Nanobody design against the small oxygenase component of salicylate 5-hydroxylase

The target is the small oxygenase component of salicylate 5-hydroxylase from Alphaproteobacteria.

Target sequence: METEEQTTALYEARREIEDFNYAYAETLDAMDVDGWVDYFTDDAFYHVIARDNAESALPLGLIYCEGKAMMKDRAYALLNTEMFAPRYLHLSITNTRALSIKKDEIQATANYILIETLVEEPSRIQQVGKYRDVFVREGNKLLLKERICTYDSVMIDNCLVFPV

The binder is a 122-residue nanobody, starting from: EVQLVESGGGLVQPGRSLTLSCAASGFTSSYDPMGWYRQAPGKQRELVALIGGESTYYADSVKGRFTISRDNAKNSIYLQMNSLRPEDTALYYCAKLVLVREEDWWDVYRYWGQGTQVTVSS

Modelled complex:
Amino acid sequence: METEEQTTALYEARREIEDFNYAYAETLDAMDVDGWVDYFTDDAFYHVIARDNAESALPLGLIYCEGKAMMKDRAYALLNTEMFAPRYLHLSITNTRALSIKKDEIQATANYILIETLVEEPSRIQQVGKYRDVFVREGNKLLLKERICTYDSVMIDNCLVFPV
Amino acid sequence: EVQLVESGGGLVQPGRSLTLSCAASGFTSSYDPMGWYRQAPGKQRELVALIGGESTYYADSVKGRFTISRDNAKNSIYLQMNSLRPEDTALYYCAKLVLVREEDWWDVYRYWGQGTQVTVSS
Repeated sequence: METEEQTTALYEARREIEDFNYAYAETLDAMDVDGWVDYFTDDAFYHVIARDNAESALPLGLIYCEGKAMMKDRAYALLNTEMFAPRYLHLSITNTRALSIKKDEIQATANYILIETLVEEPSRIQQVGKYRDVFVREGNKLLLKERICTYDSVMIDNCLVFPV
Repeated sequence: EVQLVESGGGLVQPGRSLTLSCAASGFTSSYDPMGWYRQAPGKQRELVALIGGESTYYADSVKGRFTISRDNAKNSIYLQMNSLRPEDTALYYCAKLVLVREEDWWDVYRYWGQGTQVTVSS
């Protein structure tokens, strides 16, 4: 059974992470790559992988990045390809939970839904998934050390995918 | 438990070549990502090359000069390093990423070797 102090700390962490996730989603909706990577530590791990990703299907998942430089490269490569047609993005992050706080690290989870709208098309759910996060503090800022995005897909989609 | 043993490091002159080897034992899969990382004195460890299944990735600083390959029969990966430069001097680590499916998400565990030193100088 958690102590009252531990319960209070987890509640406060959850509130901070909720605010973090709101700002994070706004930044990604704007396709602001430089702003996006600033939510992460320099050596962060960012990974997007399907729930049904078999050992032999996509060994690195859909997106695999170690560090801000690789994250920037991956996101800008997508935006600079003609195959990534103009669209509006809407990232909704819900069900944020702070699971544990050990030393300086906060383990957390959340759900996400990415909706995209292309020209003359209805809005469509592009991706539905969960975050598994490790947060750390650097000064007064909460930063992601790790964000593993596991999306629900019945079919493998090799289409161009923007970060979530 | 995964164990990784690197070999093939050494002292070479600029412009020469080396081949690094890494043998993996323990629970392994031919599709688990494996790779080479390096750490120069005073710098953070950086990814050099990854291989997963048949897909490969290279850091920009080594593209065209380094080649990663895998021999599934020997549970080994290799890094062929050509046209070596003094800035390639580092301790080179083999790593294996083990992706584990939890109920609703994935976890990633990393296993590291002890490292093998590569020194490029005249």

The site spans target strands (including F45, Y64, E66 and R132), loop residues such as R51, P59 and L60, and helical M70 and D73. Numbering is sequential along each chain and follows no antibody scheme. All structures and binding effects here are computed, not measured, and may be mistaken. Each design is made from the working design, the best so far, and compared with it.

1. W106->F changes a CDR3 tryptophan that lies against target I49, N53 and T150 and hydrogen bonds to the A50 backbone. The swap is predicted to produce far looser binding. No reliable pose emerges, but the smaller ring probably cannot replace the indole's broad surface or hydrogen-bonding ability.

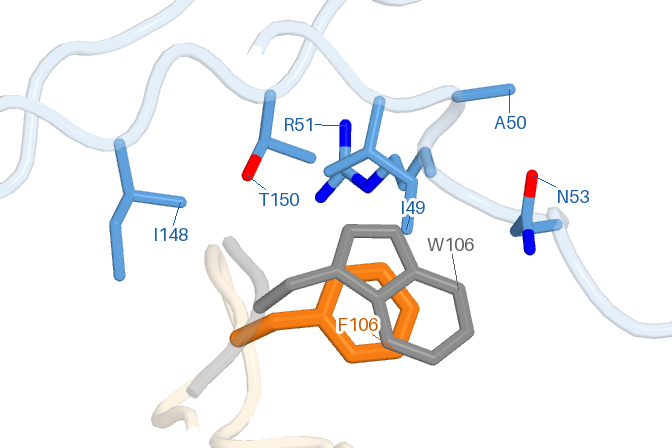
W106->F near target I49, A50, N53 and T150, with the old side chain gray, the new one orange and target residues blue. Here and below, any dashes link polar atoms that lie close in one sampled model; the text goes by what most predictions agree on, which may be fewer bonds.

2. Y31->F, G52->V, E103->K and D107->S come together. Binder Y31 rests on target E55, S56 and P59, G52 grazes target P59, E103 has no steady partner, and D107 forms a salt bridge with target R132. In the prediction, this looks like a step backward. Its placement is uncertain, and the lost charge pair is only one possible cause.

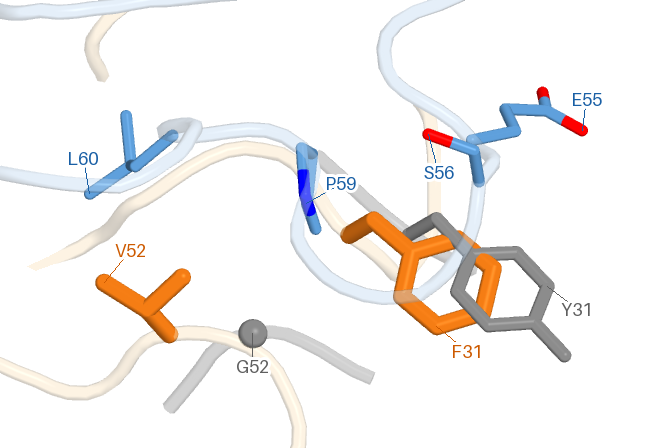
Y31->F and G52->V near target E55, S56, P59 and L60.

3. This design combines Y31->P, R101->I, W106->F and R110->N. Binder Y31 and W106 pack as above, R101 hydrogen bonds to the target R51 backbone, and R110 pairs with target E66. Modeling suggests that the binder loses much of its affinity. The new contacts are unresolved. W106->F is damaging alone and may be explanation enough.

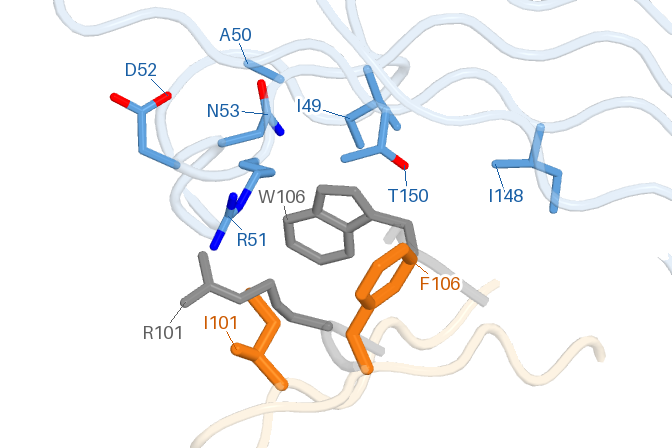
W106->F and R101->I, overlaid on the earlier pose, near target I49, R51 and N53.

4. P33->L replaces a CDR1 proline that sits against target P59 and L60. In the computed complex, the variant binds far less favorably than the working design. It finds no dependable pose, perhaps because leucine crowds the target loop.

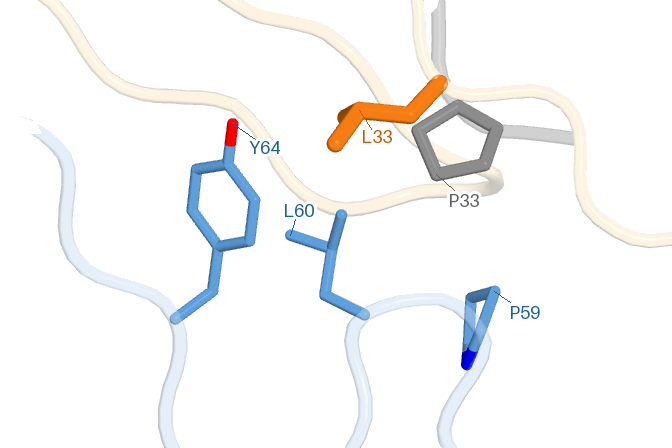
P33->L beside target P59, L60 and Y64.

5. P33->Y puts an aromatic ring at the same spot, facing target P59 and L60. The expected result is looser binding, though the loss is milder than with leucine. The pose is again uncertain. Room may be limited here, but size alone cannot explain why tyrosine costs less.

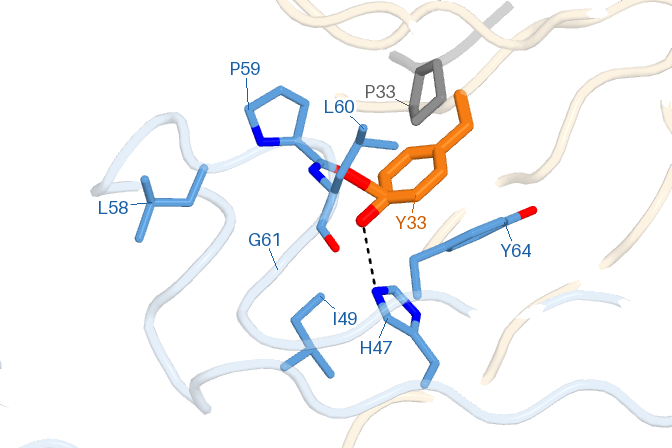
P33->Y among target H47, P59, L60 and Y64.

6. R110->L changes the CDR3 arginine that forms a salt bridge with target E66. As modeled, the swap looks like a large step backward. No clear pose results. Leucine cannot pair with a carboxylate, which suggests that the arginine helps anchor the binder.

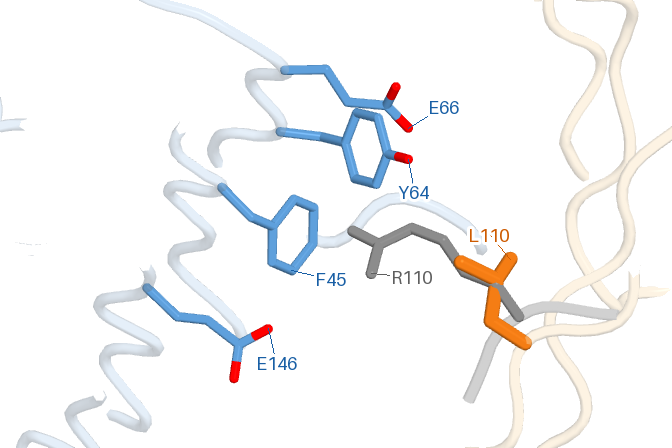
R110->L, overlaid on the earlier pose, near target F45, Y64 and E66.

7. Y57->Q replaces a CDR2 tyrosine lying on target M70. Modeling suggests that the binder loses affinity. The glutamine cannot be placed with confidence, but methionine packs well against aromatic rings, and a flexible amide is probably a poor substitute.

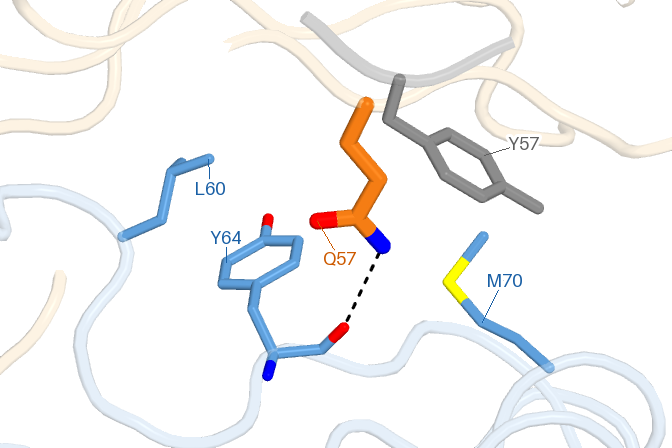
Y57->Q near target L60, Y64 and M70.

8. The swaps are Y31->T, E103->W, D104->Y and W106->N. Binder Y31 and W106 pack around target P59 and I49 respectively, E103 has no lasting contact, and D104 pairs with target R51. The variant is computed to bind far less favorably. Its pose is undefined. Losing the W106 ring is a likely contributor, given design 1, though the effects cannot be separated.

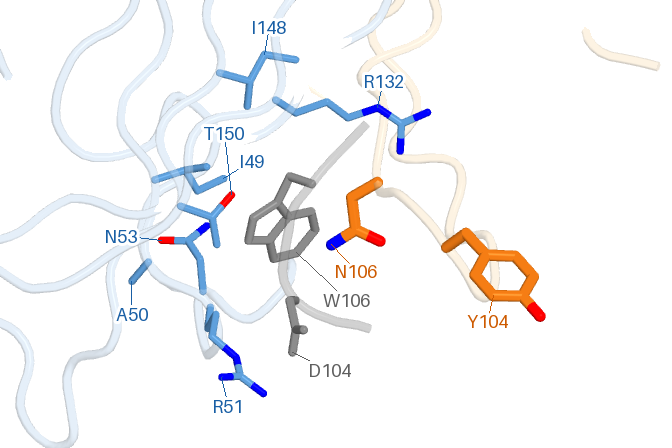
W106->N and D104->Y, overlaid on the earlier pose, near target I49, R51, N53 and R132.

9. L50->Y, Y57->W, L99->I and E103->W are made together. Binder L50 touches target L60 and Y64, Y57 meets target M70, L99 meets target H47, and E103 remains unpartnered. The set is predicted to produce much looser binding. There is no trustworthy pose to explain this, although two enlarged CDR2 side chains might overfill their patch.

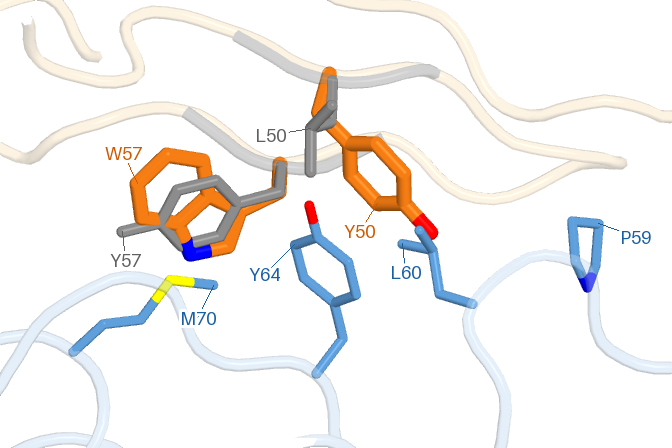
L50->Y and Y57->W, overlaid on the earlier pose, near target L60, Y64 and M70.

10. D104->W changes the CDR3 aspartate paired with target R51. The prediction looks like a major setback. The binder has no settled placement, and either the missing negative charge or the added bulk could be responsible.

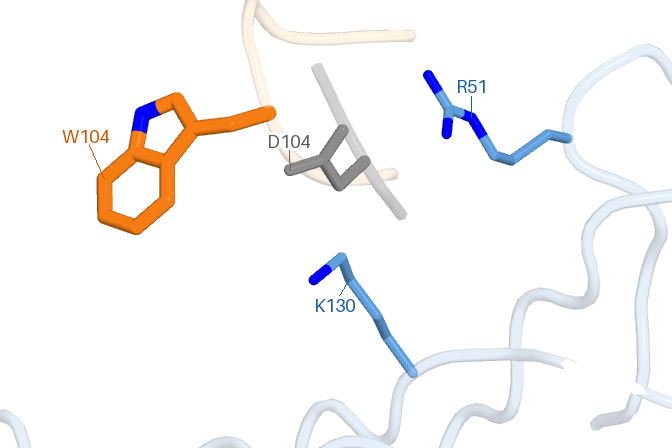
D104->W, overlaid on the earlier pose, near target R51 and K130.

11. G52->F adds a ring where CDR2 only brushes target P59. Modeling suggests that the binder roughly retains its affinity, and the swap is not kept. The ring reaches target L60, Y64 and M70. Binder L50 gains contact with target E66 and M70, and P33 shifts from target P59 to Y64, while binder Y31 and Y37 lose packing on target E55 and E66 respectively. These gains and losses may cancel.

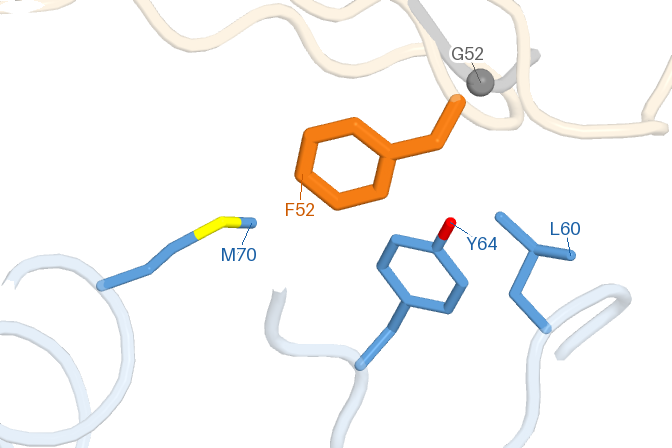
G52->F near target L60, Y64 and M70, with the old binder overlaid on the new pose.

12. This design carries P33->L, G52->F, L97->F and E102->D. Binder P33 and G52 face target P59, L97 rests on target Y64, and E102 skims target R132. The modeled variant binds far less favorably than the working design. Its contacts are unclear, but the single swaps point to P33->L more than G52->F.

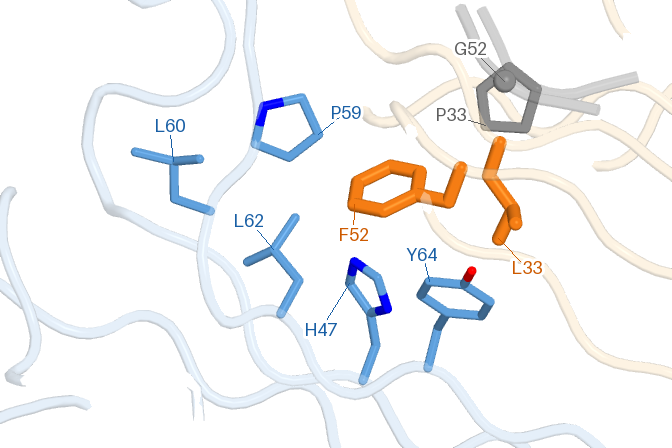
P33->L and G52->F near target P59, L60 and Y64.

13. P33->G removes the proline ring from beside target P59 and L60. The swap is predicted to produce tighter binding, and this becomes the working design. Glycine only grazes those residues, while binder L97 and L99 now reach target L60. Binder W105 leaves target T109 and takes over target T150 from W106, and Y31 loses target E55. A smaller, more flexible residue may let the target loop settle against the CDR3 leucines.

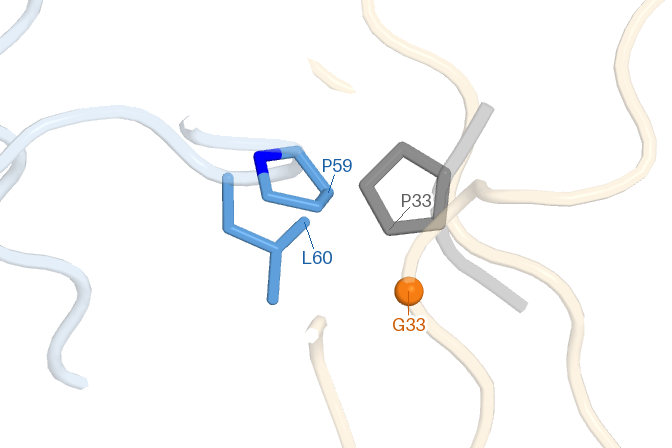
P33->G beside target P59 and L60.

14. The swaps are Y31->D, G33->Q, L99->V and R101->K. Binder Y31 now rests on target P59, with G33 close by, L99 touches target I49 and L60, and R101 bonds to the backbone of target R51, near its like charge. As computed, this looks like a large step backward. No firm pose is found. Reduced packing and renewed crowding at position 33 are both plausible.

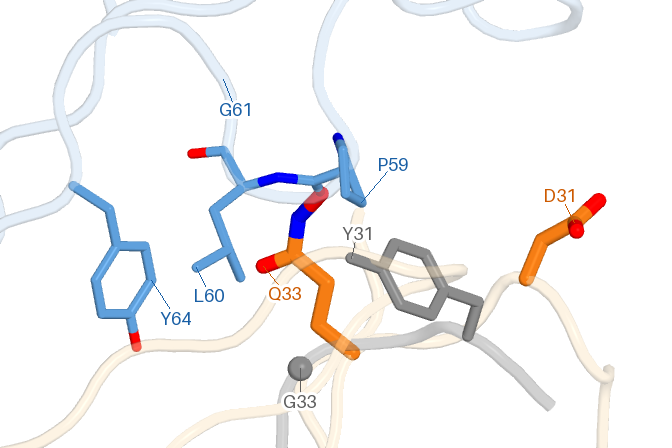
G33->Q and Y31->D near target P59, L60, G61 and Y64.

15. D32->S, G53->A, L97->R and L99->I come together. Binder D32 and G53 lightly touch target P59, while both leucines meet target L60, with L97 also on target Y64 and L99 on target I49. Modeling suggests a large loss of affinity. The geometry is uncertain, but a charge in this hydrophobic patch may be costly. L99->I, shared with design 9, could also contribute.

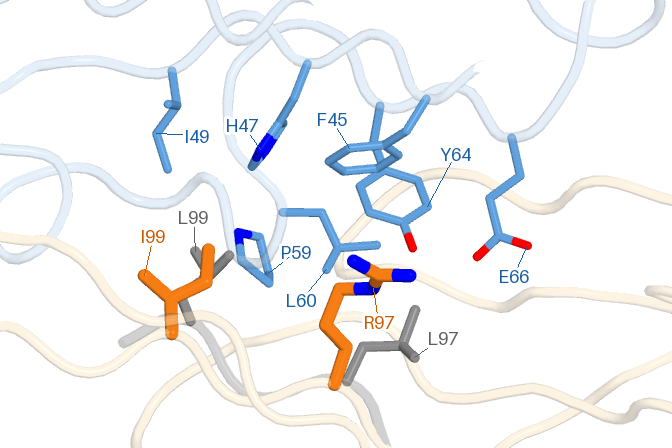
L99->I and L97->R, overlaid on the earlier pose, near target H47, I49, L60 and Y64.

16. This design combines G33->A, G52->A, E103->D and V108->L. Both glycines skim target P59 and L60, binder E103 has no regular partner, and V108 lies on target F45 and Y64. The computed variant binds about as favorably as the working design and is not kept. Both alanines pack against target L60, A52 also meets target P59, L108 keeps the valine's partners, and D103 stays free. These modest changes seem tolerated as a set.

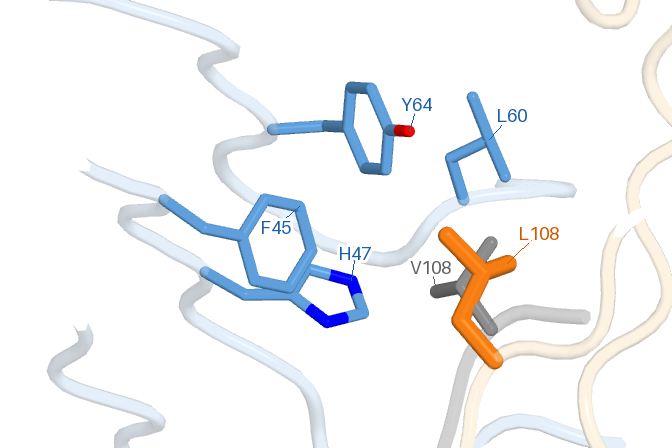
V108->L near target F45, H47, L60 and Y64.

17. The swaps are G52->A, R101->K, E103->G and D107->E. Binder G52 grazes target P59 and L60, R101 bonds to the target R51 backbone, E103 is unpartnered, and D107 pairs with target R132. The set is predicted to produce tighter binding and is carried forward. Binder A52 packs against target L60, K101 keeps the backbone bond and lies along target R51, E107 keeps the salt bridge, and G103 makes no steady contact. Better packing and less repulsion near target R51 may help, but no swap is isolated.

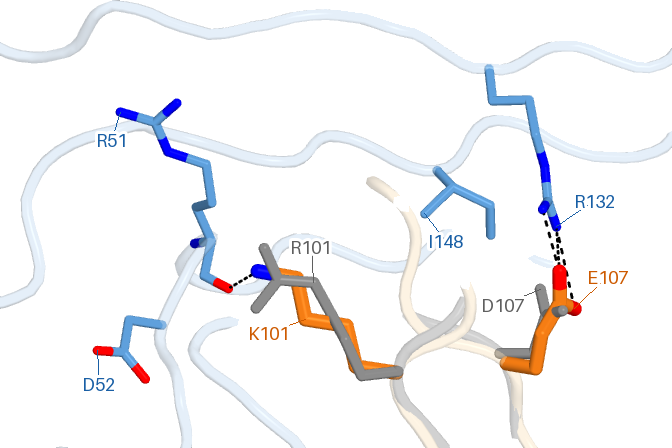
R101->K and D107->E near target R51, D52, R132 and I148.

The best design overall is design 17, carrying P33->G, G52->A, R101->K, E103->G and D107->E. It is predicted to bind far better than the start, with moderate confidence in the modeled interface.

Final sequence: EVQLVESGGGLVQPGRSLTLSCAASGFTSSYDGMGWYRQAPGKQRELVALIAGESTYYADSVKGRFTISRDNAKNSIYLQMNSLRPEDTALYYCAKLVLVKEGDWWEVYRYWGQGTQVTVSS

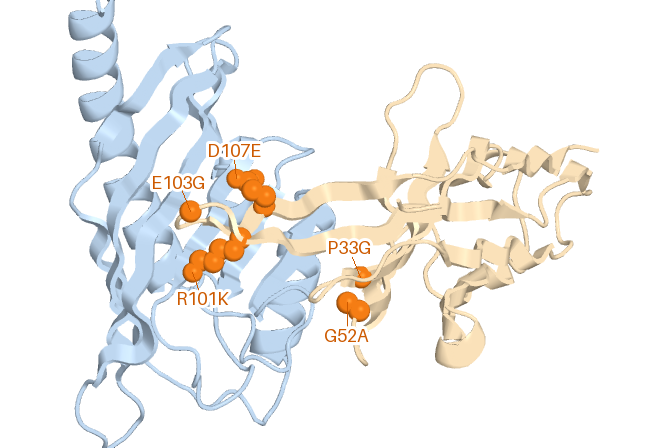
The whole final complex, with the target pale blue, the binder pale orange and side chains that differ from the start as orange spheres.

The predictions favor a binder that surrounds target L60 and Y64 with hydrophobic side chains, here L50, A52, L97, L99 and V108, while leaving room at binder position 33. Glycine does best there, alanine is tolerated alongside other swaps, and leucine and tyrosine are disfavored. Position 52 is more forgiving and accepts even phenylalanine. Single swaps support keeping tryptophan at 106, against target I49 and N53, and tyrosine at 57, against target M70.

Around this patch, the predictions favor complementary charges: arginine at 110 for target E66, aspartate at 104 for target R51 (K130 in the final model), and, less certainly, an acid at 107 for target R132. Lysine at 101 and glycine at 103 are supported only as part of a set. The main things to avoid are shrinking W106, removing the Y57 ring, adding bulk at 33, and trading the charges at 104 or 110 for hydrophobic side chains.